Fitting a minibinder to a GCN5-related N-acetyltransferase

How does a small protein grip a surface where exposed aromatic rings lie beside charged side chains and a glycine-rich loop? The rings offer nonpolar contact, but covering their polar neighbors costs them water and calls for replacement partners. That was the problem posed by this site on a GCN5-related N-acetyltransferase from Methanoregula.

The target sequence was: MTAIVRRATPADIGPILALGTADPAFGVSPRIRFYEREELAEWIAEPGENFLLVIGDAGEICGFCFAKRMSSHWAYLDNFYVRPGVRGHGHGRLLMQALLDLLQGEKIAYLSTLVAESDPFLAEYFRAGGMTPEKKYVWLERFVGDKTSGTSP

The starting binder, 93 residues long, was: MSDEEIEKIAEKLTEKFSKMMKQSGDYDEVFEKLKAEIRKYIKDASDSDSDSDDDDDDDDFNEIYMMVVERLRDKFNYKPPYTRSSTFSLAFR

Every structure and outcome here was predicted by a model, and none was checked in the laboratory.

The binder began with its third helix lying across the target's F121, E124 and Y125, between the target's R87 and R93. Each step made several edits to the best design so far and was compared with it, so no outcome could be pinned on one edit. Throughout, edited residues belong to the binder, and the partners they touch belong to the target.

The first step made N62L, S85E, S86Q and A91N. N62 had grazed the target's R93 and A128, S85 its W139 and A91 its Y76, while S86 had no steady partner. Computed binding went up, and these edits were kept. In a shifted pose, N91 rested on the target's F26 and the binder's R73 reached L122. L62 and Q86 made only light contact, and E85 nothing lasting. The added packing may have helped.

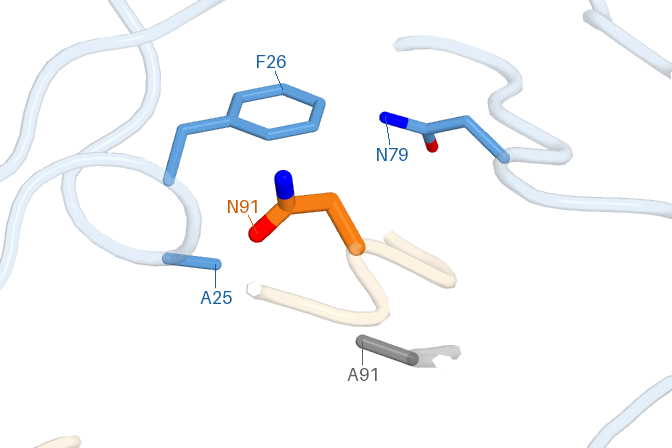
A91N near the target's A25, F26 and N79, with the old side chain gray, the new one orange and target residues blue. Each close-up shows one of several predicted models, with close polar atoms joined by dashes; the description keeps to bonds found in a majority of the models.

Next came M66F, E70Q, Y82I and N91T. M66 had lain against the target's R93, Y125 and A128, E70 against R87, G88 and Y125, Y82 against V28, and N91 against F26. Computed binding fell sharply, and the model could not place the binder reliably. Perhaps a rigid ring fitted poorly where flexible methionine had been.

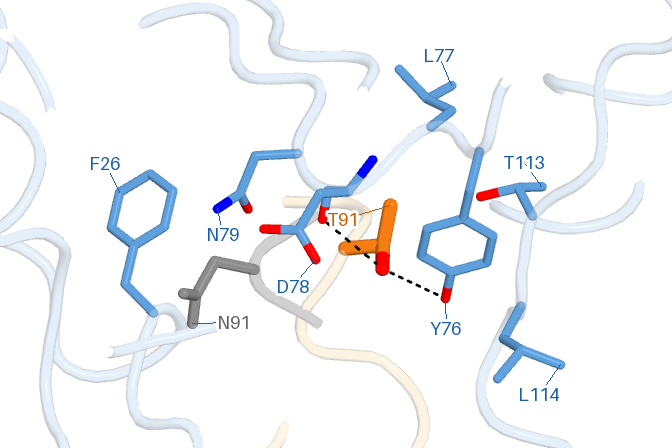
N91T, with the target's F26, Y76, D78 and N79.

The third step tried D59Y, Y65E, M67T and R93L. D59 had formed a salt bridge with the target's R93, Y65 had hydrogen-bonded to E124, and M67 had covered G88 and H89. The binder's own R93 had been free. The result was a large drop in computed binding, with no trustworthy pose. Losing a charge pair and putting an acid beside the target's E124 were both plausible causes.

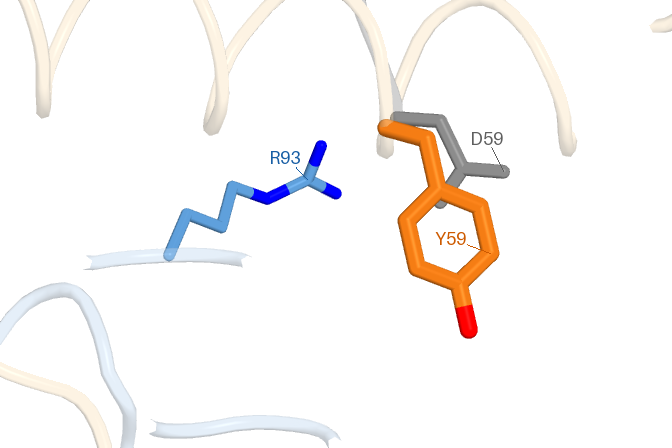
D59Y beside the target's R93.

R73Q, F76A, Y82W and S89T followed. R73 had paired with the target's D119 and leaned on F121 and L122. F76 had also touched F121, Y82 had met V28, and S89 had brushed F26 and D78. Computed binding went far down, leaving the arrangement uncertain. Glutamine cannot form a salt bridge and alanine covers little, so the grip around the target's F121 probably suffered.

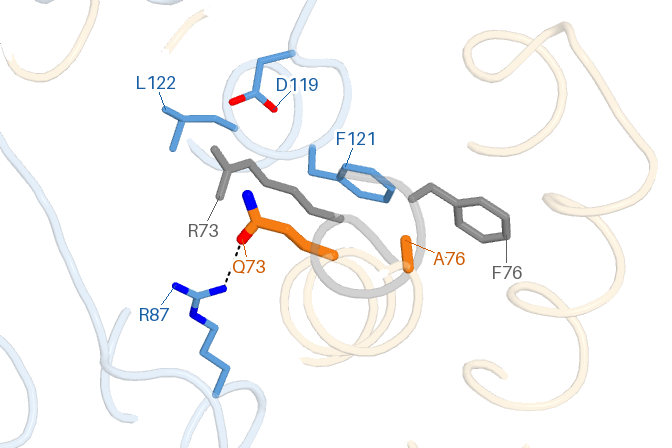
R73Q and F76A, with the target's R87, D119, F121 and L122.

Step five combined L62Q, V69R, E70A and F88L. V69 had nestled among the target's F121, E124 and Y125, with E70 alongside on R87, G88 and Y125. L62 had skimmed R93 and A128, and F88 had skimmed Y76 and D78. Computed binding dropped steeply, and no dependable complex emerged. Arginine at 69 may have been too long and too charged for a spot between aromatic rings.

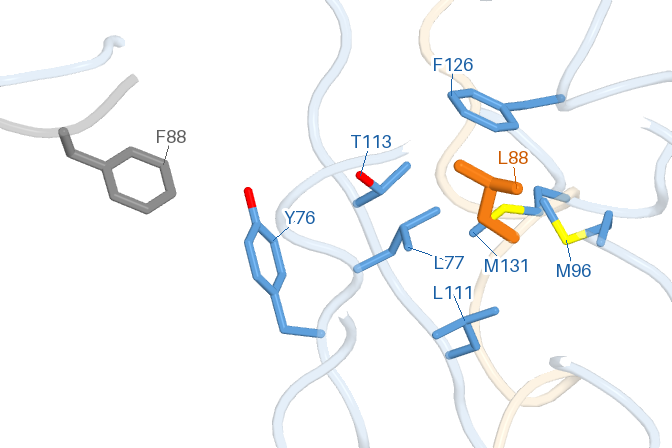
F88L, with the target's Y76, L77, L111 and F126.

Then came E63D, V69L and R93Y. E63 had been salt-bridged to the target's R93, V69 had sat on F121, E124 and Y125, and the binder's R93 had lacked a partner. Computed binding rose, making this the best design so far. D63 kept the bridge, L69 lay on E124 and Y125, and Y93 stayed free. As the pose moved, the binder's E7 hydrogen-bonded to H89 and its L62 settled on the target's R93, though E70 left R87. These modest changes preserved the helix's chemistry and may have let it seat better.

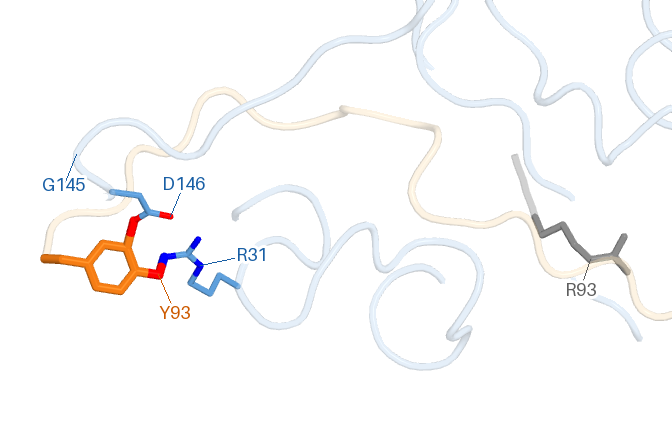
The binder's R93Y, with the target's R31, G145 and D146.

Step seven made M66Q, R73A and L90S. M66 had spanned the target's R93, Y125 and A128, R73 had held D119, F121 and L122, and L90 by now had no stable contact. Computed binding went down. Q66 hydrogen-bonded to the backbone of Y125 but gave up its other partners, and A73 retained only F121. The new bond apparently could not repay the lost packing and salt bridge.

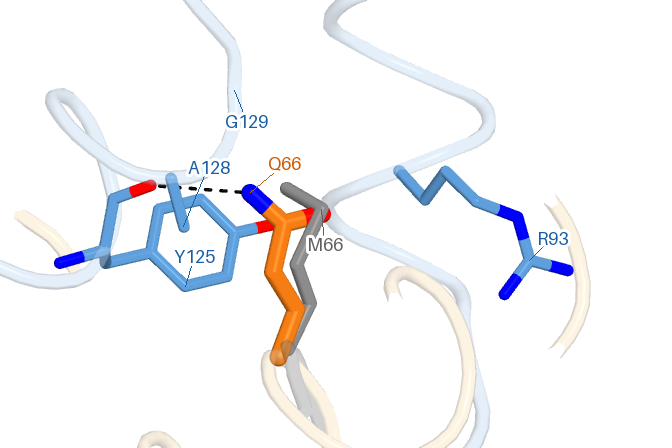
M66Q, with the target's R93, Y125, A128 and G129.

F31A, D63N, M66Y and L69G were tried together. F31 had covered the target's P120, F121 and E124, D63 had paired with its R93, and M66 and L69 had shared Y125. This brought a heavy loss in computed binding and no credible placement. Alanine and glycine would strip away nonpolar surface, glycine also tends to loosen helices, and asparagine would remove a charge.

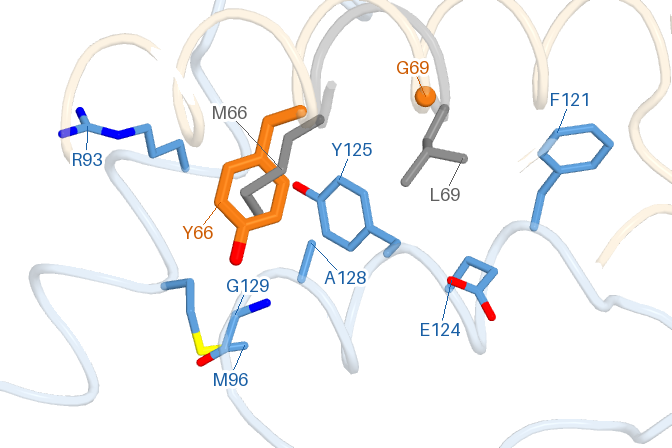
M66Y and L69G, with the target's R93, F121, E124, Y125 and A128.

The ninth step introduced F31H, L69F and F92A. F31 had rested on the target's P120, F121 and E124, and L69 on E124 and Y125, while F92 had no regular partner. Computed binding plunged, and the pose was unresolved. Histidine may have been too polar at 31, or phenylalanine too bulky at 69.

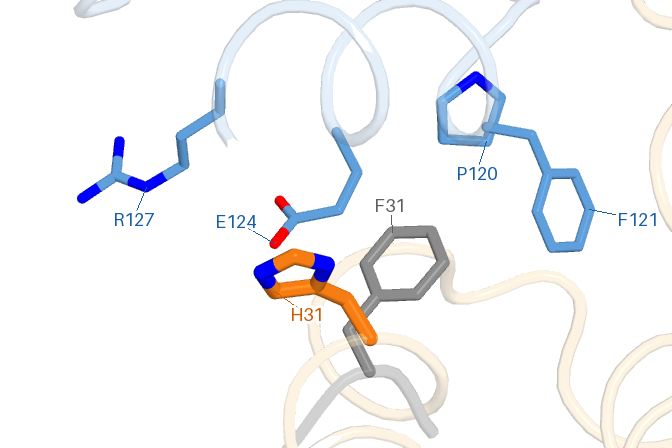
F31H, with the target's P120, F121, E124 and R127.

D59E, L62V, M66V and D74Q came next. D59, L62 and M66 had all touched the target's R93, the latter two also reaching A128, and D74 had bridged to R87. Computed binding was much lower. E59 kept its salt bridge, but both valines lost A128, V66 held only Y125, and Q74 merely grazed R87. The binder's E7 also left H89. Shorter side chains and a missing charge likely weakened the helix's hold.

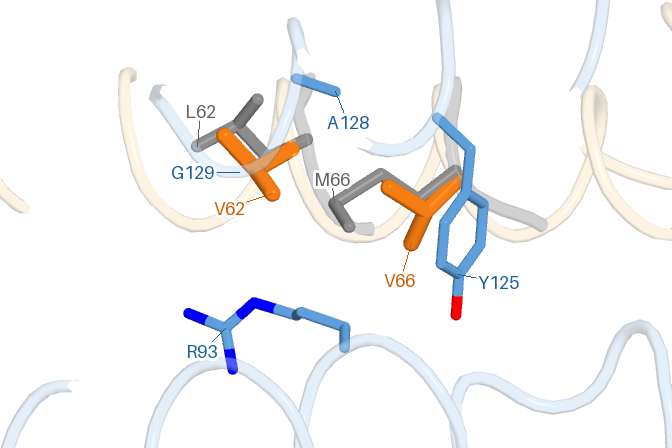
M66V and L62V, with the target's R93, Y125, A128 and G129.

Step eleven made Y27I, D63R and R71M. Y27 had lain on the target's P120 and F121, D63 had paired with its R93, and R71 had hydrogen-bonded to the backbone of G88. Computed binding declined. I27 kept the same partners, but R63 now put positive charge beside the target's R93, and M71 lay on R87 without the backbone bond. Repulsion and the missing bond were reasonable suspects.

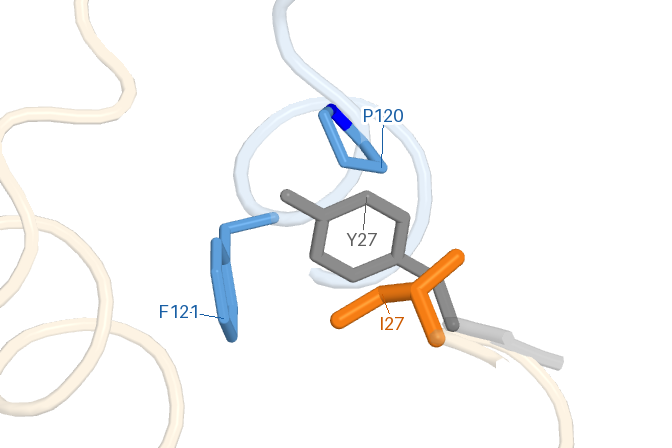
Y27I against the target's P120 and F121.

The following step made D28L, L90S and Y93R, the last restoring the starting residue. None of the old side chains had a steady contact. Up went computed binding, and this became the best design so far. S90 brushed the target's V28, the binder's R93 brushed Y76, D78 and W139, and L28 remained free. The pose shifted, and the binder's F76 and Y82 lost contacts, so the interface offered no clear explanation for the gain.

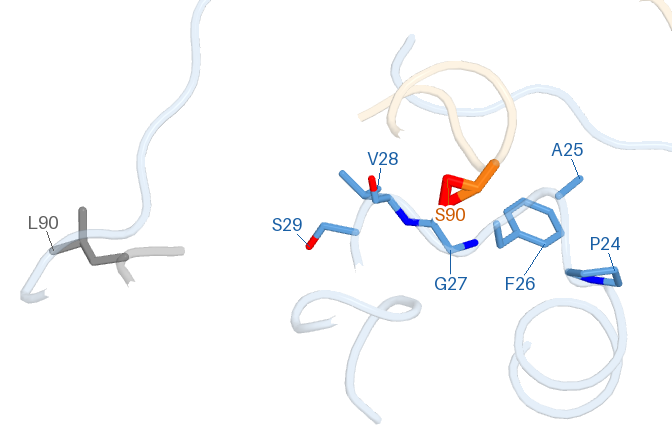
L90S, with the target's F26, G27, V28 and S29.

F31R, E70F, R73T and E85R were then combined. F31 had covered the target's P120, F121 and E124, E70 had hydrogen-bonded to Y125 and the G88 backbone, and R73 had bridged to D119. E85 had been unengaged. Computed binding collapsed, with no convincing pose. Phenylalanine could not make those hydrogen bonds, nor threonine that bridge, which may explain part of the loss.

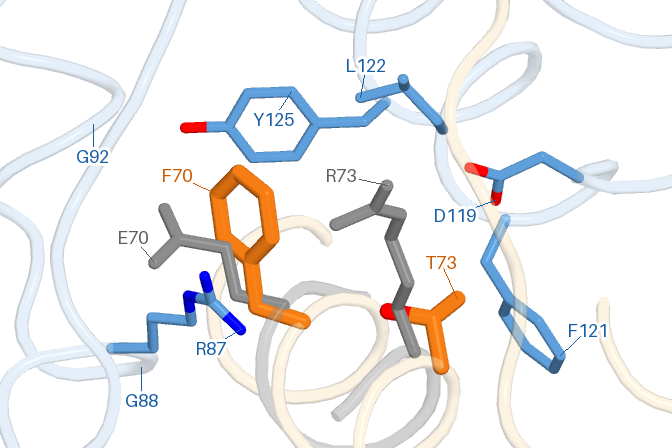
E70F and R73T, with the target's R87, G88, D119, F121 and Y125.

Step fourteen tried E7R, K79E and S90I. E7 had hydrogen-bonded to the target's H89, S90 had lightly touched V28, and K79 had no partner. Computed binding decreased. Neither R7 nor E79 found a lasting contact, I90 only skimmed W139, and the binder's M66 slipped off A128. Releasing H89 may have contributed.

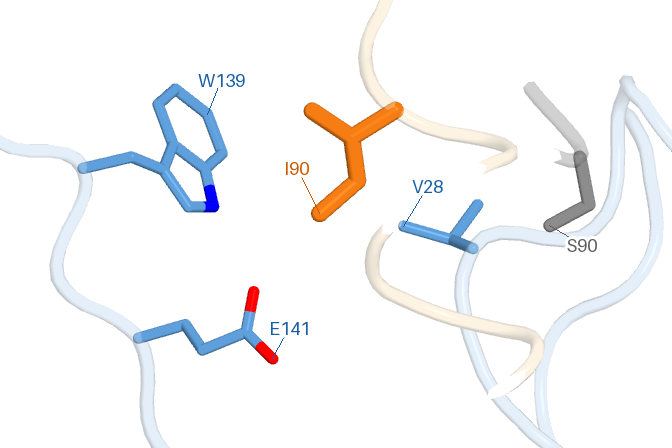
S90I, with the target's V28, W139 and E141.

R39K, D56E and M67Q followed. Only M67 had engaged the target, along G88, H89 and G90. Computed binding went down. Q67 touched the same loop, and K39 and E56 stayed free. The binder moved, however, gaining some packing while losing the hydrogen bond from its E7 to H89 and the salt bridge from its K35 to E124. The loop may prefer a nonpolar cover.

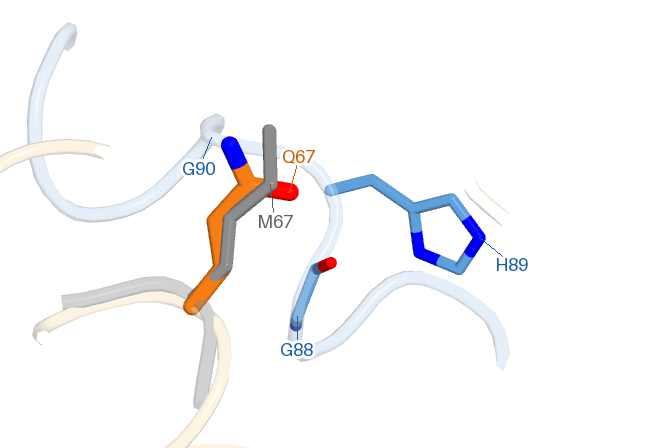
M67Q beside the target's G88, H89 and G90.

Step sixteen made D58E, M66Q and M67Q. D58 had been unengaged, M66 had lain on the target's R93, Y125 and A128, and M67 along G88 to G90. The variant lost ground in computed binding. Q66 bonded to the Y125 backbone, but both glutamines had fewer partners than the methionines. The binder's D63 lost its salt bridge and its E70 the bond to Y125, suggesting a less settled helix.

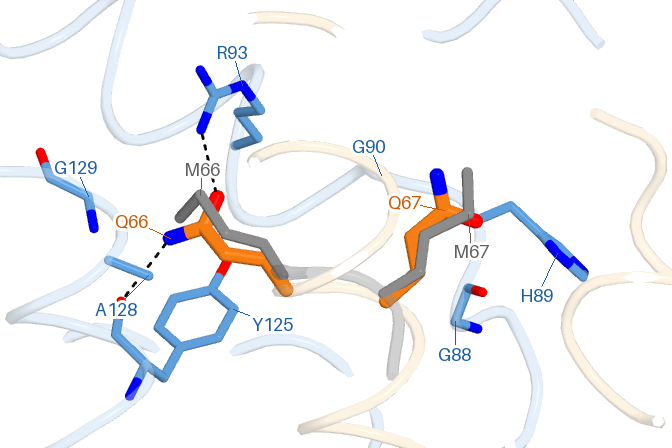
M66Q and M67Q, with the target's G88, H89, R93 and Y125.

Another step joined R39K to M66Q and M67Q. R39 had been free, while the methionines had covered the target's R93, Y125, A128 and glycine-rich loop. Computed binding fell. Here the glutamines kept all those partners, and Q66 hydrogen-bonded to the target's R93 and Y125 backbone. Yet the binder's E7 and E70 lost their bonds to H89 and Y125. Burying polar amides may have cost more than their hydrogen bonds returned.

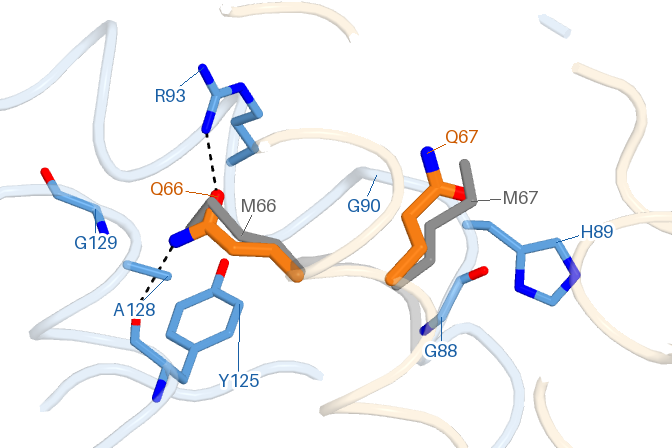
M66Q and M67Q, with the target's H89, G90, R93, Y125 and A128.

The best design overall came from step twelve, with computed binding far above the start and a confidently predicted interface. It carried D28L, N62L, E63D, V69L, S85E, S86Q, L90S and A91N.

Its sequence was: MSDEEIEKIAEKLTEKFSKMMKQSGDYLEVFEKLKAEIRKYIKDASDSDSDSDDDDDDDDFLDIYMMVLERLRDKFNYKPPYTREQTFSSNFR

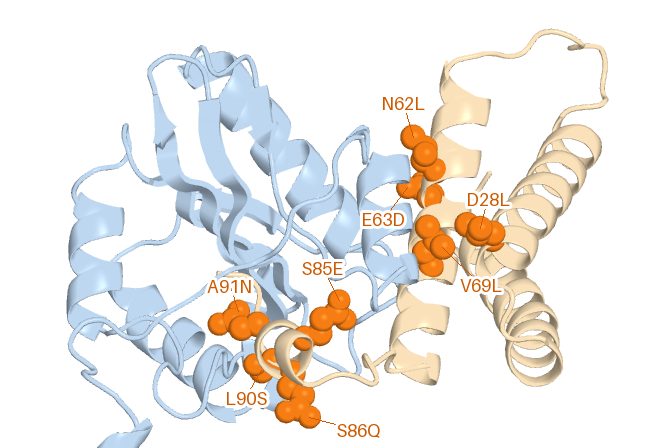
The final complex, with the target pale blue, the binder pale orange and side chains that differ from the start as orange spheres.

What did this target want? The predictions favored a helix with a nonpolar center: methionines at binder positions 66 and 67, over the target's Y125 and glycine-rich loop, and leucines at 62 and 69. Beside it, the binder's F31, M21 and L72 covered the target's F121. Around that center, they favored matched polar partners: acids at 59 and 63 for the target's R93, an acid at 74 for R87, arginine at 73 for D119, and K35 and Y65 for E124. The binder's E7, E70 and R71 supplied hydrogen bonds to the loop and Y125.

With the caution that edits always came in groups, the predictions argued against replacing F31, E70 or R73, making 66 or 67 polar, putting valine or a ring at 66, putting glycine, arginine or a ring at 69, and facing the target's R93 with positive charge. They favored conservative changes along the central helix and left more freedom at its periphery.